User: The target is a DUF1090 domain-containing protein from Vibrio, possibly a single domain of it: MKKRTLVTGLLVLLPVCSALAKPQLTGCAAKEHDIKQQIEQAHKHNNPHRADGLHKALREVREHCTDESLRRERLSDVHEKEHEVTQRLRDLDEAKQSGNPEKIEKRKKKLKEARQELAEAKAELSK

The starting binder is a nanobody: EVQLVESGGGVVQPGGSLRLSCVASRISLLLLAMAWYRQTPGNQRDWLATISFLGITEYADSVKGRFTVSRDNAKNTVYLQMNSLRPEDTALYYCRDEAEDYWGQGTLVTVSS

The two are predicted to dock like this:
Amino acid sequence: MKKRTLVTGLLVLLPVCSALAKPQLTGCAAKEHDIKQQIEQAHKHNNPHRADGLHKALREVREHCTDESLRRERLSDVHEKEHEVTQRLRDLDEAKQSGNPEKIEKRKKKLKEARQELAEAKAELSK
Amino acid sequence: EVQLVESGGGVVQPGGSLRLSCVASRISLLLLAMAWYRQTPGNQRDWLATISFLGITEYADSVKGRFTVSRDNAKNTVYLQMNSLRPEDTALYYCRDEAEDYWGQGTLVTVSS
Repeated sequence: MKKRTLVTGLLVLLPVCSALAKPQLTGCAAKEHDIKQQIEQAHKHNNPHRADGLHKALREVREHCTDESLRRERLSDVHEKEHEVTQRLRDLDEAKQSGNPEKIEKRKKKLKEARQELAEAKAELSK
Repeated sequence: EVQLVESGGGVVQPGGSLRLSCVASRISLLLLAMAWYRQTPGNQRDWLATISFLGITEYADSVKGRFTVSRDNAKNTVYLQMNSLRPEDTALYYCRDEAEDYWGQGTLVTVSS
């Protein structure tokens, strides 16, 4: 399944139309496409149990996914990750007041992890 | 570079009101949670309020009911409306981007008779 891949040379060497790149799937269409690809891989590796689970997932996407509902879910995820960052900042503030260096370092690590998860959730908005 | 600029501080009598502004540049507030803090000399910065990118607000108990945080995404600005001000509200007030950890320079609020 190589059809969705963009390569650097494709933008220069495959000008089917002037300055046009192959459209990238997003939203529910991208989810459906990904599941179909995984089904192909499950068949290729003789894994019927995985294929059965993926067919169920494909049916769920086809029946319930809309681009509006997917965006709403993704925005909700961003909000949850924002809240997590806010909470980890409060935790770090408390640790700083305690003056315990080990506690401070642990809370800094948790904050860094929460900020990374927030960045990943924000990146999902454009997929 | 990203800048957060607070304004609206000043001298006010007890019971008075002030509205602080925090204008962001080189960063969009659309997907950011923004917070207000304050600091008195010799102390850590105290959290006061947070507003999510969805407009959901949270307040410290010390200011709940007296302070209101709001945002105007078209102006890339967050506000802190401070009512029923007390002498203990005298502080340097900061806004903060909690995701990327940017701070403003602060604006001074003095509540005195």

Where do they meet?

Model: On the target's helices, where nonpolar residues such as Leu75, Val78, Leu89 and Leu125 lie among charged ones such as Glu82, Arg90, Arg115 and Lys122. All three nanobody CDR loops take part, along with framework Trp47. Numbering is sequential along each chain. Every structure and binding change here is computed, not measured in a lab.

User: In CDR1, Leu31 packs against the target's Leu125, and its backbone hydrogen-bonds to Lys122. With Leu31Phe, should we expect improvement?

Model: No, expect a steep decline. The mutant has no reliable pose. The ring may not fit in this starting arrangement.

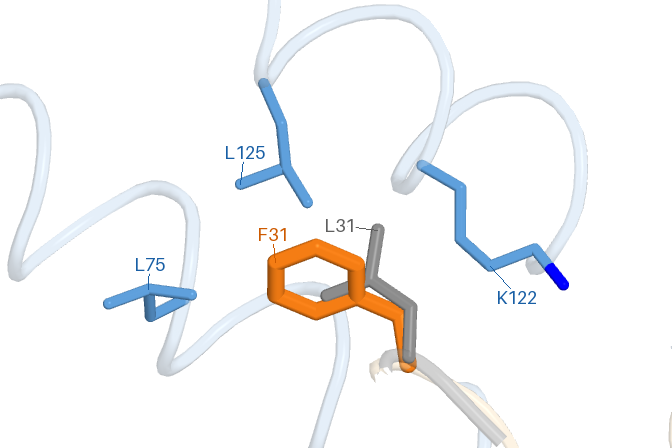
Leu31Phe, old side chain gray and new orange, with target Leu75, Lys122 and Leu125 in blue. These views use one predicted model apiece and draw its polar contacts as dashes; the text follows the consensus of the predictions, so the two can differ.

User: Leu54, in CDR2, rests on the target's His79. Does Leu31Phe + Leu54Arg make the binder less sticky?

Model: Yes, far less sticky, by prediction, with no settled pose. Leu31Phe already does that alone, so we learn little about arginine.

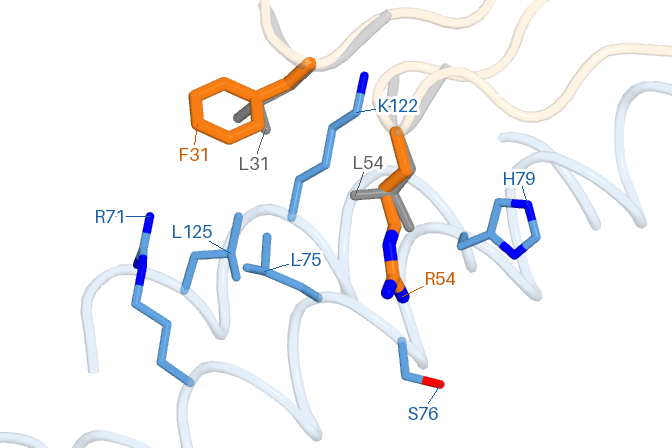
Leu31Phe + Leu54Arg overlaid on the earlier pose, near target Leu75, His79 and Leu125.

User: CDR3's Glu98 hydrogen-bonds to the target's Thr86, packs against Leu89 and binds Arg115 through its backbone. Does Leu31Val + Glu98Ala lose or gain affinity?

Model: It loses predicted affinity, and its placement is uncertain. Both side chains shrink, and alanine cannot make the Thr86 bond, but either edit could be responsible.

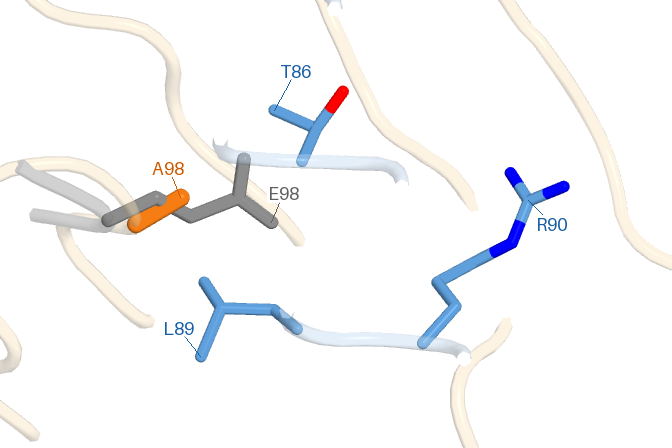
Glu98Ala with target Thr86, Leu89 and Arg90.

User: Is Leu31Thr, again changing the residue against the target's Leu125, worse at binding?

Model: Yes, it is modelled as far worse, without a dependable pose. Short, polar threonine is probably a poor partner for leucine.

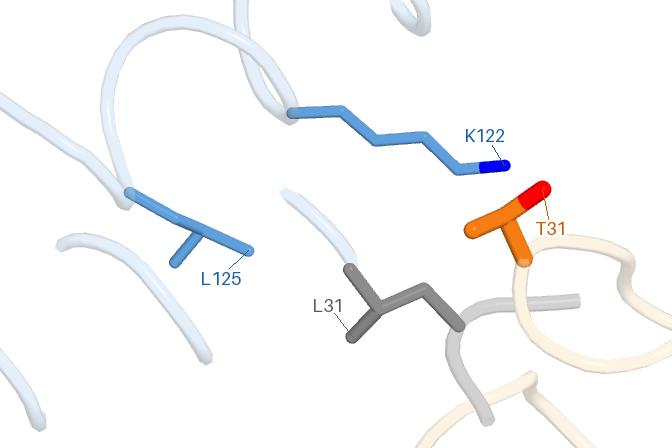
Leu31Thr with target Lys122 and Leu125.

User: CDR3's Ala99 makes a backbone hydrogen bond to the target's Arg115. Determine whether binding rises after Ala99Ser.

Model: Yes, predicted binding rises, making this the best design so far. Ser99 only grazes the target. Elsewhere, binder Glu100 gains a salt bridge to Lys122 and Glu58 a hydrogen bond to Gln87, while Leu31, Ile56 and Glu98 each lose a contact. The benefit may come from that rearrangement.

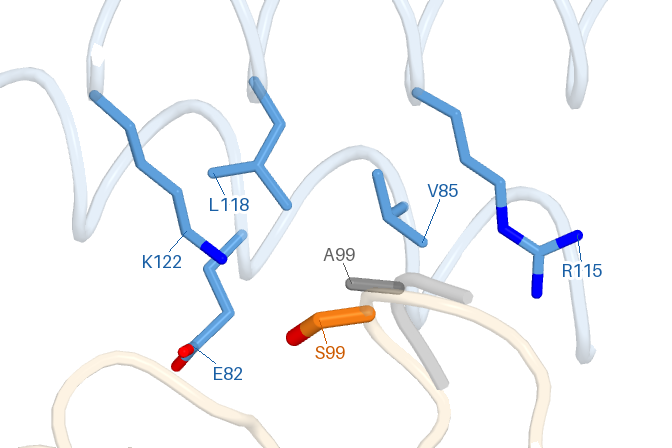
Ala99Ser with target Arg115, Leu118 and Lys122.

User: CDR1's Ala33 packs on the target's Glu82 and bonds to it through the backbone; CDR2's Ile56 now just brushes His79. Should Ala33Leu + Ile56Val improve the binder?

Model: Yes, improvement is expected, and both edits carry forward. Leu33 keeps the Glu82 contacts and reaches the target's Val85 and Leu118, while Val56 stays peripheral. The pose shifts: binder Tyr37 trades its hydrogen bond to Arg90 for one to Arg115, and Gln44 bonds to Lys108. Leucine filling nonpolar space is a plausible explanation, though neither edit is tested alone.

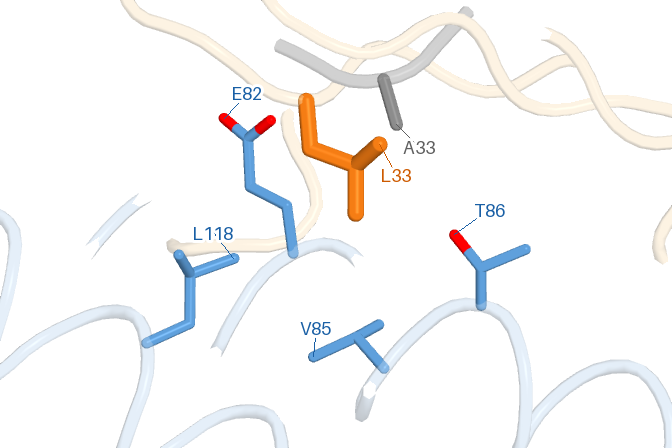
Ala33Leu with target Glu82, Val85 and Leu118.

User: Binder Leu32 lies against the target's Lys122. Phe53 covers Val78, His79 and Glu82, with a backbone bond to the last. Is Leu32Tyr + Phe53Val less sticky?

Model: Yes, much less sticky in the prediction. Val53 keeps those contacts, but Tyr32 hardly reaches the target, and binder Leu33 loses its Glu82 bond and Leu118 packing. Tyrosine may unsettle CDR1, although valine could share the blame.

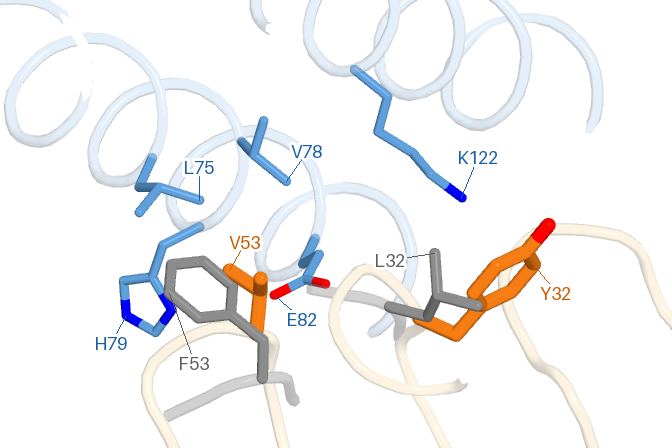
Leu32Tyr + Phe53Val with target Val78, His79, Glu82 and Lys122.

User: CDR2's Tyr59 hydrogen-bonds to the target's Arg90 through its backbone. Does Tyr59His lose or gain affinity?

Model: Neither, as computed, so Tyr59 stays. Histidine keeps the bond, which presumably explains the tolerance.

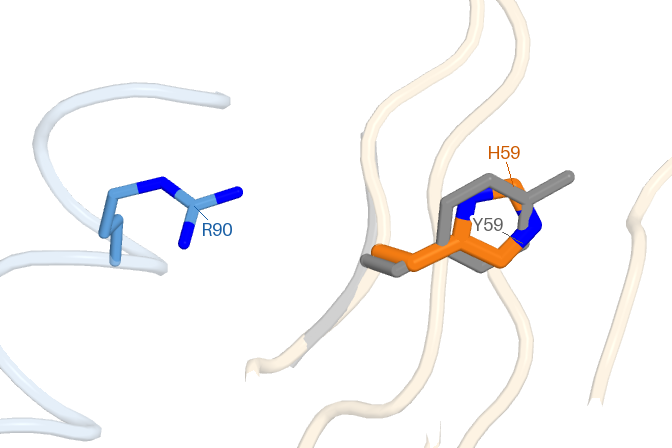
Tyr59His with target Arg90.

User: Neighboring Glu58 packs against the target's Thr86 and forms a salt bridge with Arg90. Is Glu58Pro worse than the best design so far?

Model: Yes, it is predicted to be far worse, and no convincing pose emerges. Proline removes the charge and constrains the backbone; either could matter.

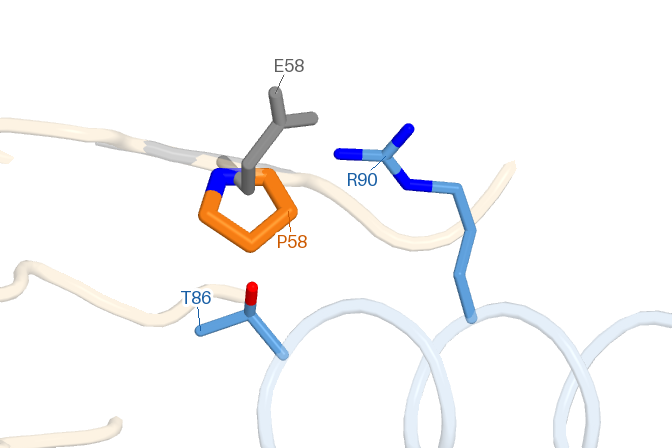
Glu58Pro with target Thr86 and Arg90.

User: Binder Leu31 now only skims the target's Arg71, Leu75, Glu82 and Leu125, while Tyr59 still bonds to Arg90. Determine whether binding rises after Leu31Asp + Tyr59Ala.

Model: No, predicted binding falls sharply, leaving the pose uncertain. Aspartate would put a charge near the target's leucines, and losing the ring at 59 might weaken the nanobody's own packing. The effects cannot be separated.

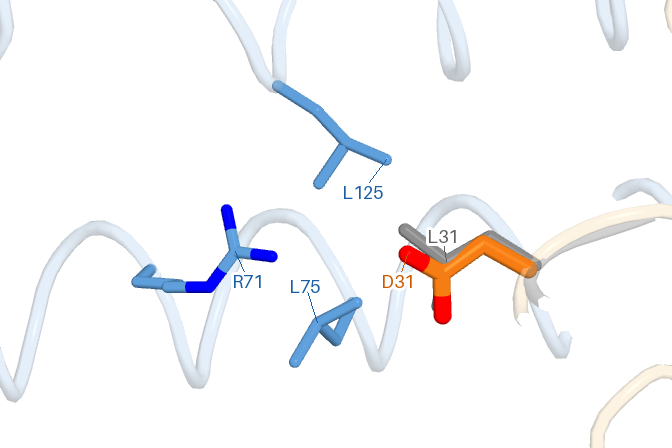
Leu31Asp overlaid on the earlier pose, near target Arg71, Leu75 and Leu125.

User: Like Leu31, binder Val56 makes only glancing contact, in its case with the target's His79. Should we expect Leu31Phe + Val56Tyr to help?

Model: No, expect a large decline. Phe31 packs against the target's Lys122 and Leu125, and Tyr56 against His79. However, binder Arg45 loses its bond to target Lys96, and Tyr59 and Asp61 let go of Arg90. Together, the rings may tilt the nanobody away from those contacts.

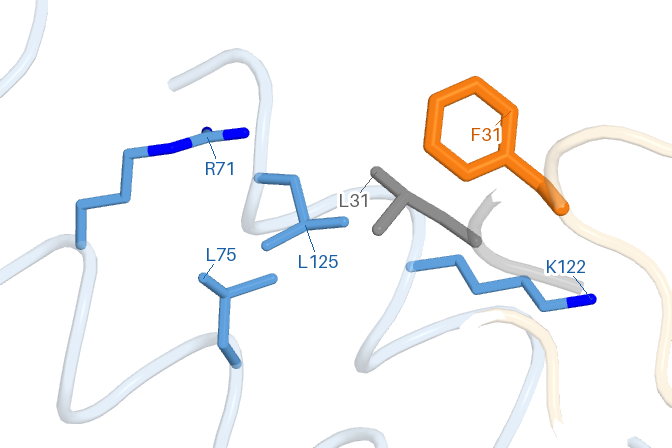
Leu31Phe with target Leu75, Lys122 and Leu125.

User: CDR1's Ser28 has no lasting contact. Glu98 now packs on the target's Val85 and forms a salt bridge with Arg115. Is Ser28Thr + Glu98Gln less sticky?

Model: Yes, it is modelled as far less sticky, with no trustworthy pose. Glutamine keeps glutamate's size but drops its charge, making the salt bridge the likelier cause, though unproven.

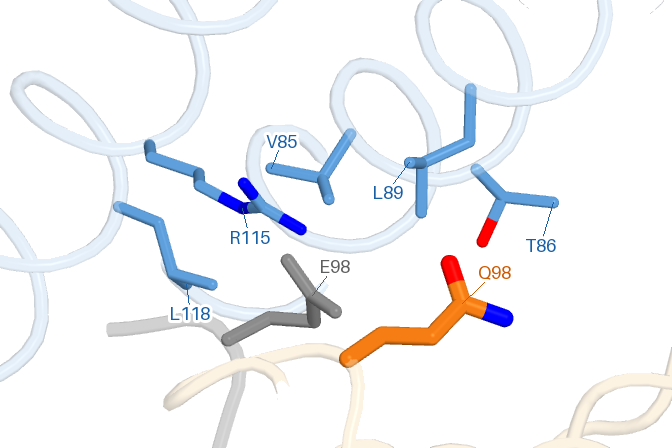
Glu98Gln with target Val85, Thr86 and Arg115.

User: Binder Leu31 still sits loosely near the target's Leu75 and Leu125, and Leu54 packs on His79. Does Leu31Phe + Leu54Lys lose or gain affinity?

Model: It gains predicted affinity and becomes the best design so far. Phe31 packs against both leucines, and Lys54 keeps the His79 contact, probably through its long carbon chain. The ring may now link the two nonpolar spots. Since earlier Phe31 mutants fare badly, any benefit seems to depend on the pose and accompanying edits, and lysine may contribute.

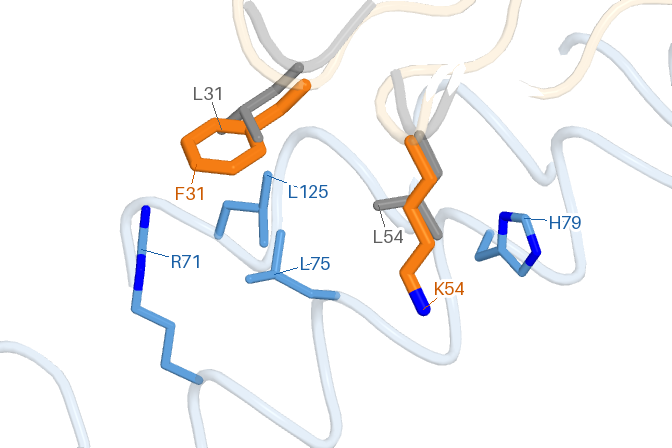
Leu31Phe + Leu54Lys with target Leu75, His79 and Leu125.

User: Binder Arg96 sits near the target's like-charged Arg115. Ser99 now packs against Leu118 and Ala119 and hydrogen-bonds to Lys122. Is Arg96Lys + Ser99Pro worse?

Model: Yes, far worse in the prediction, with the pose unresolved. Lysine retains the positive charge, while proline removes the hydroxyl and may distort CDR3. Neither edit is isolated.

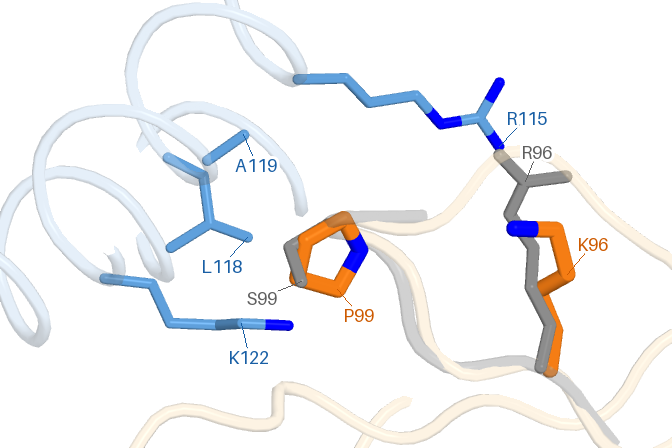
Arg96Lys + Ser99Pro overlaid on the earlier pose, near target Arg115, Leu118, Ala119 and Lys122.

User: Binder Leu33 nestles against the target's Glu82, Val85 and Leu118. Determine whether binding rises after Leu33Asn.

Model: No, computed binding drops steeply, and no firm pose remains. Asparagine is similar in size but polar, suggesting that this spot wants a hydrophobic side chain.

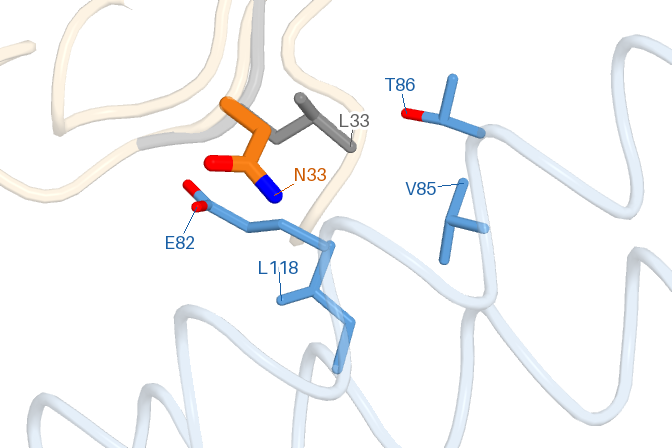
Leu33Asn overlaid on the earlier pose, near target Glu82, Val85 and Leu118.

User: Binder Phe53 spans the target's Leu75, Val78, His79 and Glu82. Should Phe53Leu bring improvement?

Model: No, expect no meaningful change, so Phe53 stays. Leu53 keeps only the backbone bond to Glu82, and binder Phe31 and Leu33 lose packing too. New contacts, from binder Leu30 to Lys122 and Leu32 to Val78, may compensate.

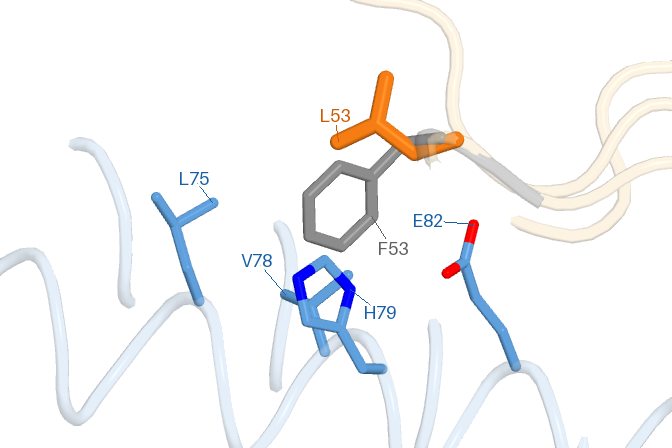
Phe53Leu with target Leu75, Val78, His79 and Glu82.

User: Which design is best overall?

Model: The one with Leu31Phe + Ala33Leu + Leu54Lys + Ile56Val + Ala99Ser. It has a confidently modelled interface and is predicted to bind far better than the start: EVQLVESGGGVVQPGGSLRLSCVASRISLLFLLMAWYRQTPGNQRDWLATISFKGVTEYADSVKGRFTVSRDNAKNTVYLQMNSLRPEDTALYYCRDESEDYWGQGTLVTVSS

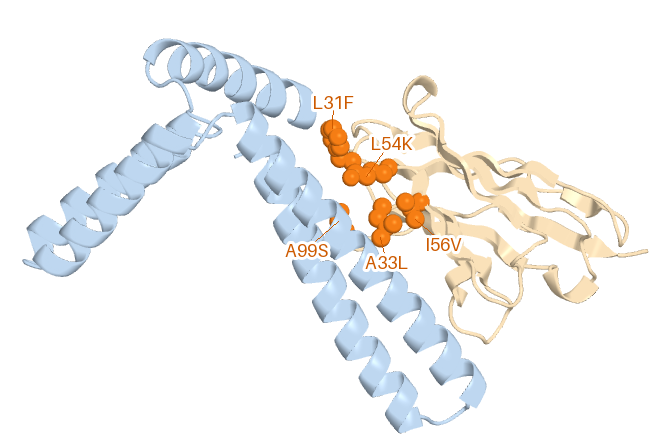
The final complex, target pale blue and binder pale orange, with changed side chains as orange spheres.

User: What does this target want from a binder?

Model: The predictions favor hydrophobic CDR1 side chains: leucine at 33 against the target's Val85 and Leu118 and, in the right context, phenylalanine at 31 against Leu75 and Leu125. Binder positions 33 and 53 hold the target's Glu82 through their backbones, and 53 accepts phenylalanine or leucine.

Around that core, they favor acidic residues facing the target's positive charges: binder Glu58 and Asp61 at Arg90, Glu98 at Arg115, Asp97 and Glu100 at Lys122, and Asp46 at Lys96. Of these, only 58 and 98 are probed by edits. Small, polar serine suits position 99.

Avoid polar residues at binder positions 31 and 33, and proline at 58. On weaker evidence from paired edits, also avoid neutralizing Glu98, proline at 99, and tyrosine at 32 or 56.